Q: Which surface of the target does this binder cover? The target is the HIRAN domain-containing protein from Baekduia, possibly one domain of a longer chain, and the binder is a 79-residue minibinder.
Target sequence: MVPGTPWPPAGTRELPPDGYRAVVGESFHQEALAATAPLCVPGEEGRPMFRAVLIAEPDNPYDPNAVAIHSAAGKVGHLSRADAVDYVPVLAALAERGLRAGGCHAFLNGGPRDRTYGVVLRLSPAPDCLLDVLAGG
Starting binder sequence: MEGRDFTGMTADEIAALFKEHLREVLAKSPKEEMFSKAEKIHQEMQHRMDKAGLDVSDEKMKEYEEELGDIAEEVKAAA

Backbone model:
């Protein structure tokens, strides 16, 4: 990532933050997570925090509902298959309105010594109210 | 693994086949592609377990994820 590049990208819509959702697949993205660590700022209770971006992967041959999670340093995982079902319609509604992605705050846990970084997102367990606002407009 | 039939196999038996498959794929892969290929193989495995009618918990899928990630790290470090 080039220093000084804005993150999240323009056209990212902040999603309702009233819950927690785990990221999966972090085991395959430890290099990106290690690069994310120095970009974090102190968040709630001083925990390392970064801005995450949710990007739909409709061309994923194994799960067309897949939703990738990105930091400024790259892809760091996916939503679980169940959580992706909740958020694919939200991301589709954003795309219909010309918005690039959904965004949220994310907490980085673990550390580099054991290659055990993990991510928890601040995301609503019930994103339906955003769909209602976008549809009702 | 396309076209193979996993009907009647346990999740652990399927995972063992996918771990062997991962090692074969990684032996022919550039270092920089190893983790992305391991991720795709994990996604393929979950898809095939679902198609075989298995209800594998999120906890168990996380264990498999960690095991596949460990294999990719081992192979990348040795390459």

A: It covers a patch centred on the target's F28, an exposed aromatic residue on a helix. Around it lie target residues E26, S27, H29, E31 and R81, also helical, strand residues K75 and H78, and loop residues V24, G25, N60, Y62, A66 and R115. The patch is therefore mixed: two aromatic rings, F28 and Y62, with acidic and basic groups around them.

The binder lays two helices across it. From helix 2, F35, A38, E39 and H42 pack against F28, Q43, E44 and H47 reach Y62, and D50 pairs with R81. From helix 3, E65 and L68 meet the F28 region, K62 and K76 pair with E26 and E31, and E73 pairs with R115.

Everything here, shapes and outcomes alike, is computed from predicted structures and judged at the binding interface, not measured. Whether any of these designs really binds is unknown.

Q: Start with helix 3 of the binder. What happens with E65G, which removes the side chain altogether?

A: This substitution is predicted to diminish binding by a large margin, so the starting design remains the parent sequence. In the parent, the E65 side chain hydrogen-bonds to S27 and to the backbone of G25, E26 and S27, and packs on G25, S27 and F28. G65 keeps only a hydrogen bond from its own backbone to S27, and the K62 salt bridge with E26 disappears too. The likely reason is the loss of a polar side chain that made many contacts at once.

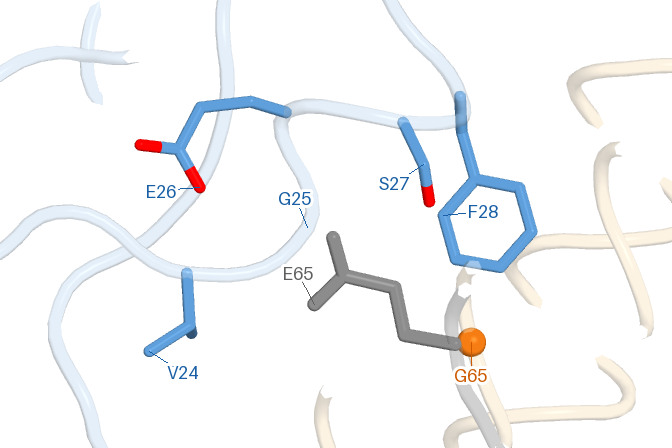
Close-up of E65G, with the old side chain in gray, the new residue in orange and target residues V24, G25, E26, S27 and F28 in blue. Dashes in these pictures mark polar contacts in a single prediction; some don't hold up in repeat predictions, and the text doesn't count them.

Q: On helix 2, how does H47A do, with a ring cut back to a methyl group?

A: The H47A mutant scores level with the parent sequence, which is kept. H47 packs on the target's Y62, whereas A47 makes only slight contact with Y62 and R81. The ring's packing probably contributes little here.

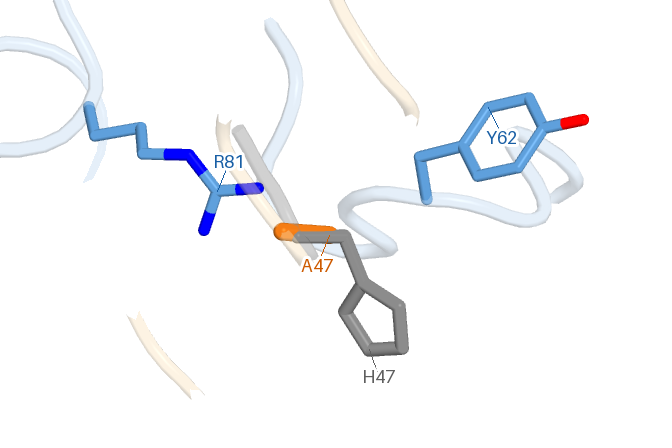
Close-up of H47A beside target residues Y62 and R81.

Q: H42K is also on helix 2. Can a long, positively charged chain replace the histidine?

A: The prediction puts this mutant far behind, and the parent sequence stands. H42 packs on F28 in the parent. For K42 the model gives no reliable placement of the binder, so there are no new contacts to interpret. A plausible reading is that a charged lysine is a poor partner for the aromatic F28.

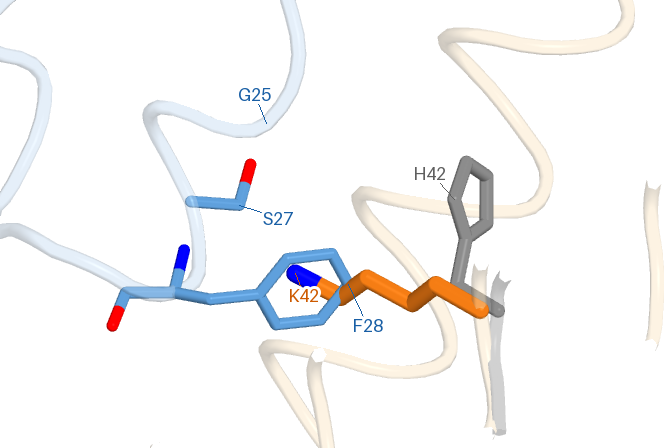
Close-up of H42K, with the variant laid onto the earlier design's pose, near target residues G25, S27 and F28.

Q: Back on helix 3, what does E73D do? The charge stays, but the side chain is shorter.

A: It makes almost no difference to the prediction, and the parent sequence is unchanged. E73 both packs on the target's R115 and forms a salt bridge with it. D73 gives up the packing but keeps the salt bridge, so the retained negative charge may be what matters most at this position.

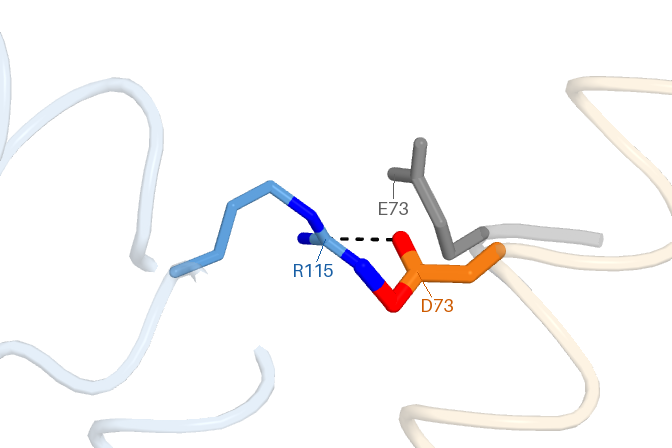
Close-up of E73D beside target residue R115.

Q: What about E44H on helix 2, where an acid gives way to an aromatic ring?

A: The E44H mutant comes out plainly ahead in the prediction and becomes the new parent sequence. Both E44 and H44 pack on the target's Y62, so the list of contacts at this position doesn't change. Elsewhere, the binder's F35 gains packing on R115. An aromatic histidine probably suits the tyrosine ring better than a charged glutamate does.

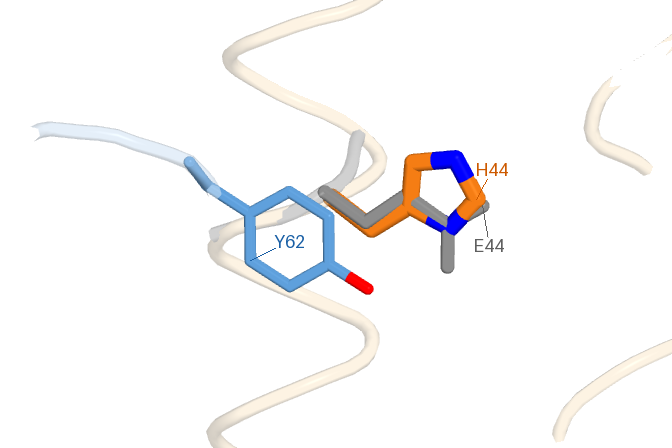
Close-up of E44H against target residue Y62.

Q: With H44 now in the parent, what does E65Y do? Tyrosine is large and aromatic but carries no negative charge.

A: The modelled interface deteriorates, clearly though not drastically, and the H44 parent is retained. Y65 packs on V24, G25 and F28, and its backbone hydrogen-bonds to S27, but the glutamate side chain's hydrogen bonds to G25, E26 and S27 are gone. F35 also loses its packing on R115 and E73 its salt bridge there, while the backbone of V56 gains a hydrogen bond to R81. It seems that added packing doesn't make up for the lost polar contacts.

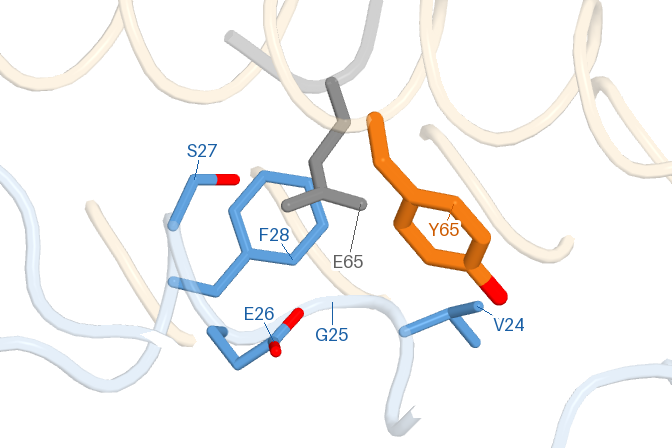
Close-up of E65Y among target residues V24, G25, E26, S27 and F28.

Q: And E65T, a small side chain that is still polar?

A: E65T is expected to hurt binding badly, so the parent sequence holds. T65 keeps only packing on F28. All of E65's hydrogen bonds are missing, and so is the K62 salt bridge with E26. Threonine is polar but shorter than glutamate and uncharged, which probably leaves it unable to replace those contacts.

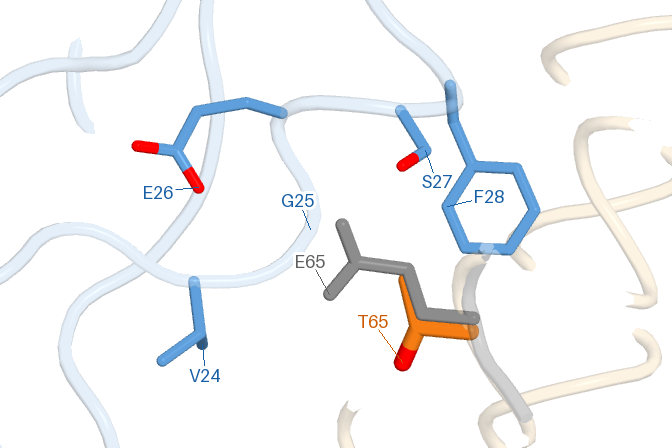
Close-up of E65T among target residues V24, G25, E26, S27 and F28.

Q: Next is G69E, which puts a long acidic side chain on helix 3 where there was none. What follows?

A: The mutant scores far below the parent sequence, which is kept. G69 only brushes S27, F28 and R115. E69 packs on S27 and F28 and forms a salt bridge with R115, which looks like a gain on paper. Yet F35 loses its packing on both F28 and R115. The added bulk may disturb a close fit between the helix and the target.

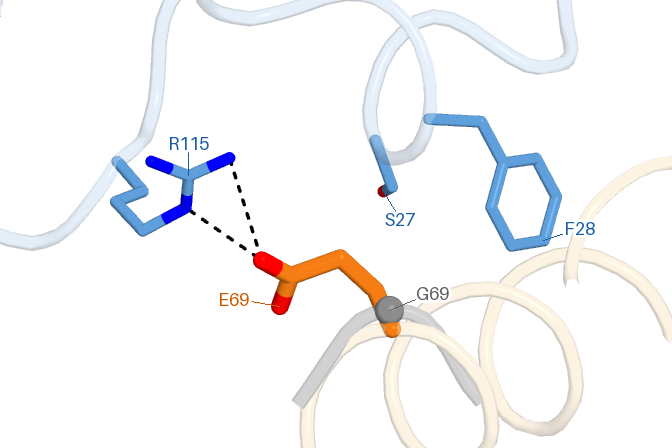
Close-up of G69E beside target residues S27, F28 and R115.

Q: The neighbouring residue is D70. How does D70P behave?

A: It is predicted to weaken binding, a plain loss, and the parent sequence continues. D70 forms a salt bridge with R115 in the parent, while P70 has no steady contact with the target. F35's packing on R115 goes as well. Proline also fits poorly inside a helix, so the lost charge can't be singled out as the cause.

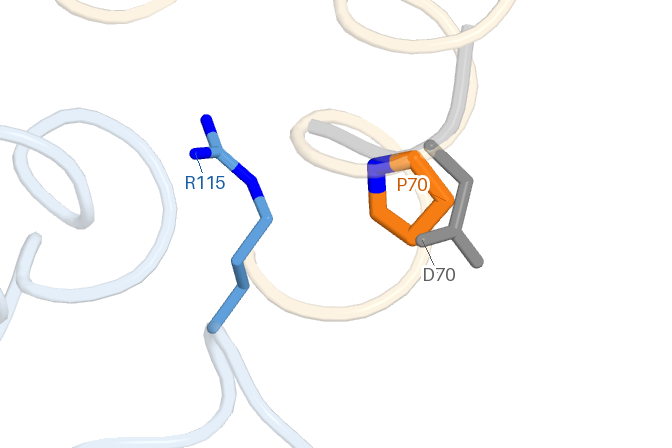
Close-up of D70P near target residue R115.

Q: G69D places a shorter acid at the glycine position. Does the size make a difference?

A: This one also falls far behind in the prediction, and the parent sequence is unaltered. D69 packs on S27 and F28 and forms a salt bridge with R115, and H47 gains a hydrogen bond to the backbone of Y62. In exchange, D70 loses its own salt bridge with R115. As with E69, new contacts accompany a worse result, which fits the idea that there is little room for a side chain here.

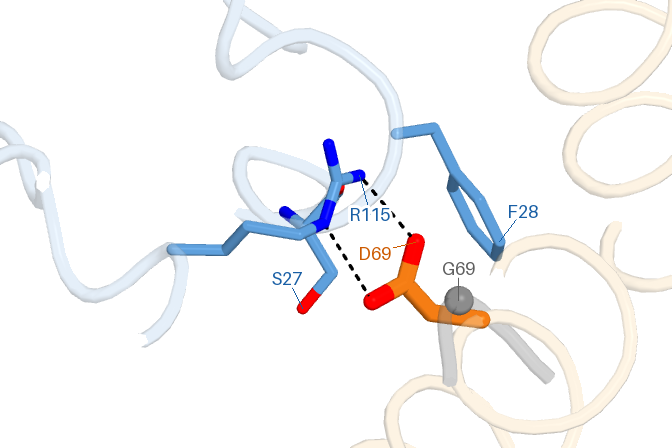
Close-up of G69D beside target residues S27, F28 and R115.

Q: Position 44 now holds histidine. What does H44T do?

A: The substitution is predicted to cut binding sharply, so H44 stays in the parent sequence. T44 still packs on Y62, and K40 now packs there too. Against that, H47 loses its packing on Y62, Q43 its hydrogen bond to N60, and F35 its packing on R115. Threonine is smaller and has no ring, so it is probably a weaker partner for the tyrosine.

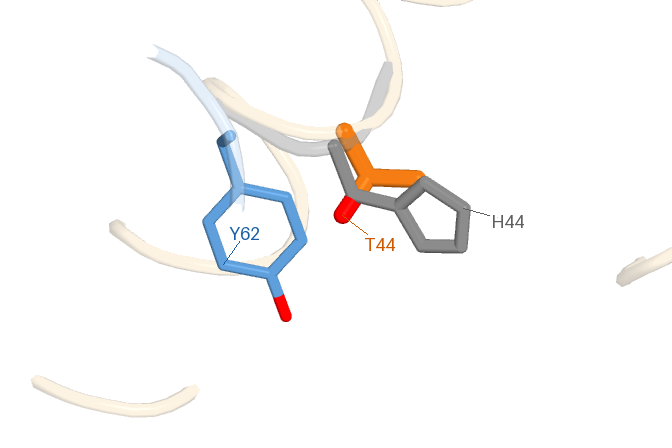
Close-up of H44T against target residue Y62.

Q: A38V is a small change on helix 2, adding two methyl groups. Is it tolerated?

A: No: the A38V mutant ranks far lower in the prediction, and the parent sequence remains. Both A38 and V38 pack on F28. Around them, however, L68 loses its packing on F28, E65 its hydrogen bond to the backbone of E26, and E73 its packing on R115, while H47 gains a hydrogen bond to the backbone of Y62. The extra bulk against F28 may be enough to upset the neighbouring contacts.

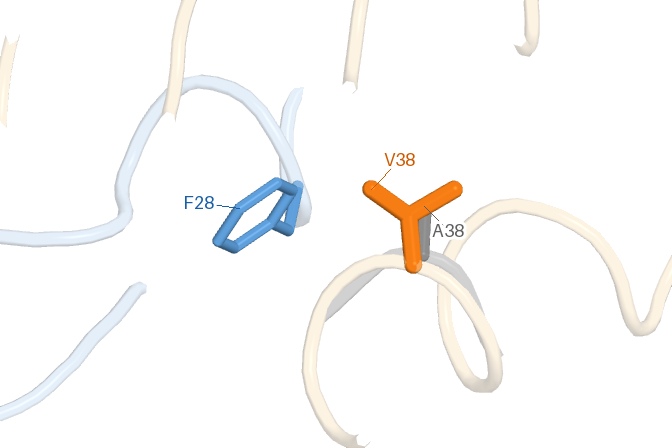
Close-up of A38V against target residue F28.

Q: What about Q43M on helix 2, a polar side chain exchanged for a greasy one of similar length?

A: Q43M is predicted to boost binding, a plain improvement, and it joins H44 in the new parent sequence. Q43 hydrogen-bonds to N60 and packs on Y62. M43 gives up that hydrogen bond but packs on both Y62 and H78. Elsewhere, E39 gains a salt bridge with K75 and F35 loses its packing on R115. Nonpolar methionine probably suits this spot beside the tyrosine ring better than glutamine, though the change at E39 may contribute.

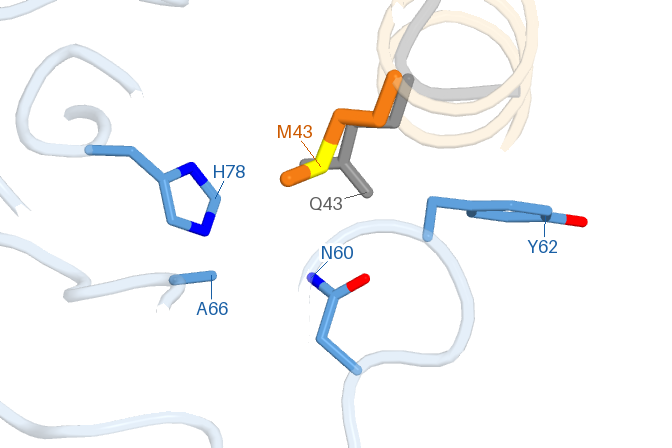
Close-up of Q43M near target residues N60, Y62, A66 and H78.

Q: With M43 and H44 both in the parent, what does K40M do on the same helix?

A: The mutant is predicted to be about equal to the parent sequence, which is kept. K40 hardly contacts Y62, whereas M40 packs on P61 and Y62. At the same time, D70 loses its salt bridge with R115. The gain and the loss may offset each other, but the contacts alone can't settle that.

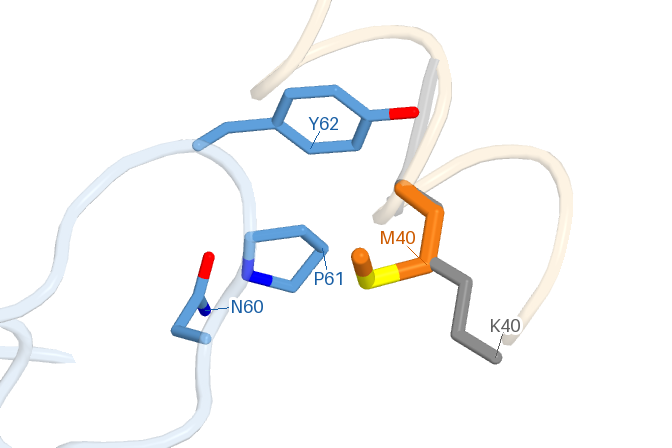
Close-up of K40M beside target residues N60, P61 and Y62.

Q: Now H47A in this newer parent. Does the changed surrounding alter the answer?

A: The result is again a near tie, and the parent sequence keeps H47. The ring's packing on Y62 is once more reduced to slight contact with Y62 and R81. The histidine still appears dispensable with M43 and H44 in place.

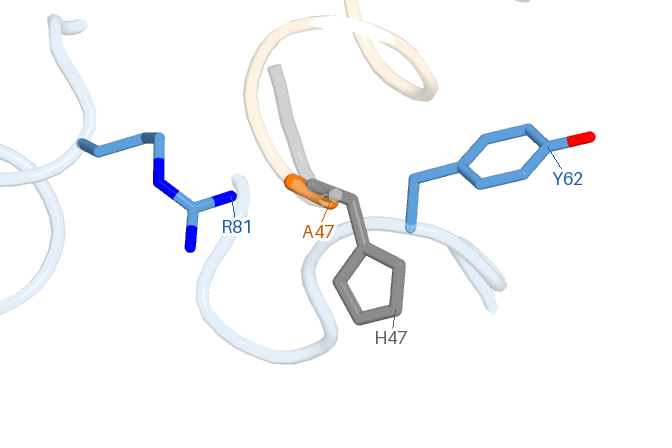
Close-up of H47A in the newer parent, beside target residues Y62 and R81.

Q: V75A trims a side chain on helix 3. What is its effect?

A: There is no real change in predicted binding, and the parent sequence stays. Neither V75 nor A75 has a steady contact with the target, which is consistent with the flat result.

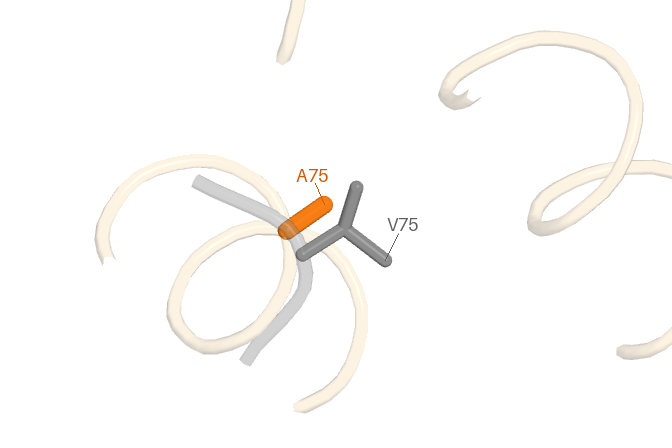
Close-up of V75A, with no target residue near enough to be drawn.

Q: L17A is on helix 1, and it removes more bulk. How does that fare?

A: It scores on a par with the parent sequence, which carries on as before. L17 and A17 both lack steady target contacts. This says little about whether leucine helps the binder hold its own fold, since the outcome is judged at the interface.

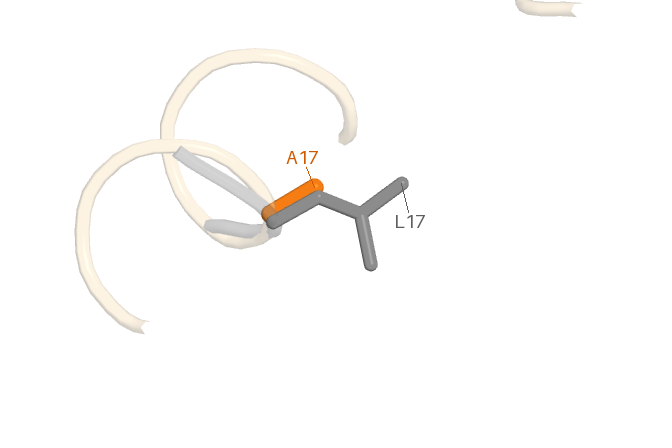
Close-up of L17A, with no target residue near enough to be drawn.

Q: Position 42 comes up again with H42F. What does a fully nonpolar ring do there?

A: H42F neither helps nor hurts noticeably in the prediction, so H42 is retained. Both H42 and F42 pack on F28. An aromatic side chain seems to suit this position whether it is histidine or phenylalanine, unlike the charged lysine.

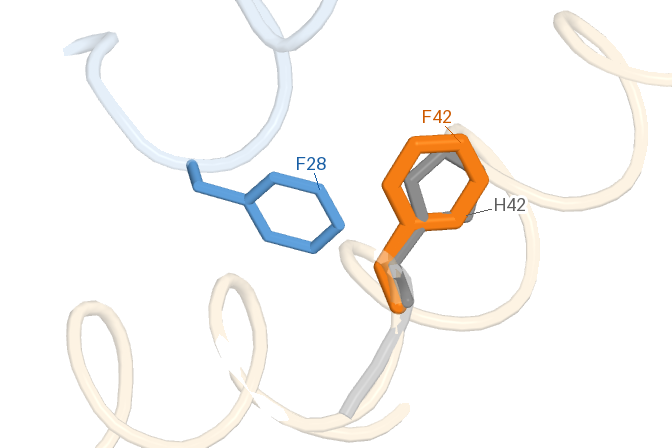
Close-up of H42F against target residue F28.

Q: And E2D, in the loop at the start of the binder?

A: The modelled interface is essentially as good as before, and the parent sequence is not replaced. E2 and D2 both keep the same charge and have no steady contact with the target, so a small effect is unsurprising.

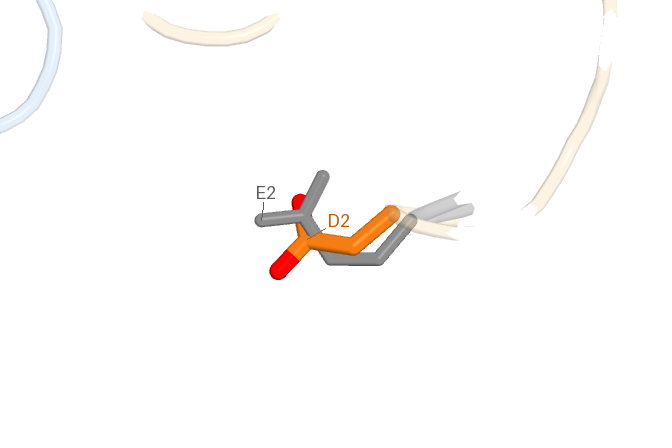
Close-up of E2D, with no target residue near enough to be drawn.

Q: Which design is the overall best, then?

A: It is the parent sequence carrying E44H and Q43M, predicted to bind better than the starting design. The model places its interface confidently, with M43 and H44 side by side on helix 2, both packing on Y62.
Final binder sequence: MEGRDFTGMTADEIAALFKEHLREVLAKSPKEEMFSKAEKIHMHMQHRMDKAGLDVSDEKMKEYEEELGDIAEEVKAAA

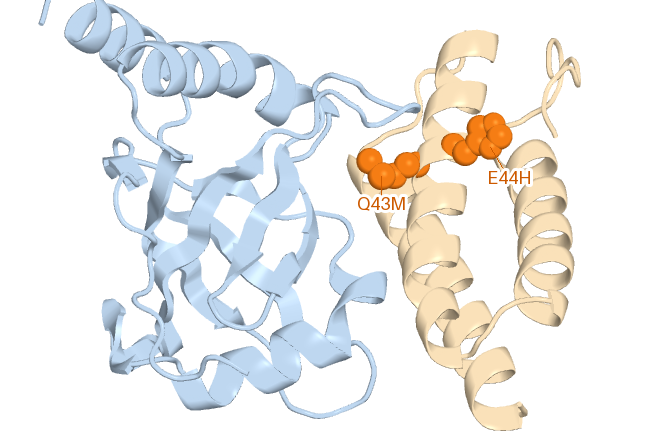
The whole final complex, with the target in pale blue, the binder in pale orange and the side chains that differ from the start as orange spheres.

Q: What does this target want from a binder?

A: The predictions favor a close, mostly nonpolar fit around F28, framed by well-placed charges. At position 65, keep glutamate: glycine, threonine and tyrosine all lose its hydrogen bonds to the G25–S27 stretch, and all score worse. At position 42, use an aromatic side chain and avoid lysine. Keep positions 38 and 69 small, since valine at 38 and either acid at 69 do much worse, even where new contacts appear.

Facing Y62, histidine at 44 is favored over glutamate and threonine, and methionine at 43 over glutamine. H47 can be cut to alanine at little predicted cost, and K40 can become methionine without clear gain.

Near R115, an acid at 73 is a sensible choice, and aspartate does as well as glutamate. Avoid proline at 70, though whether its harm comes from the lost charge or from the helix is unresolved. F35, E39, D50, K62 and L68 also make contacts in the final model, but no substitution tests them, so their importance is only presumed.

The broader lesson is that counting contacts isn't enough. A new salt bridge or more packing is predicted to help only if the rest of the interface still fits.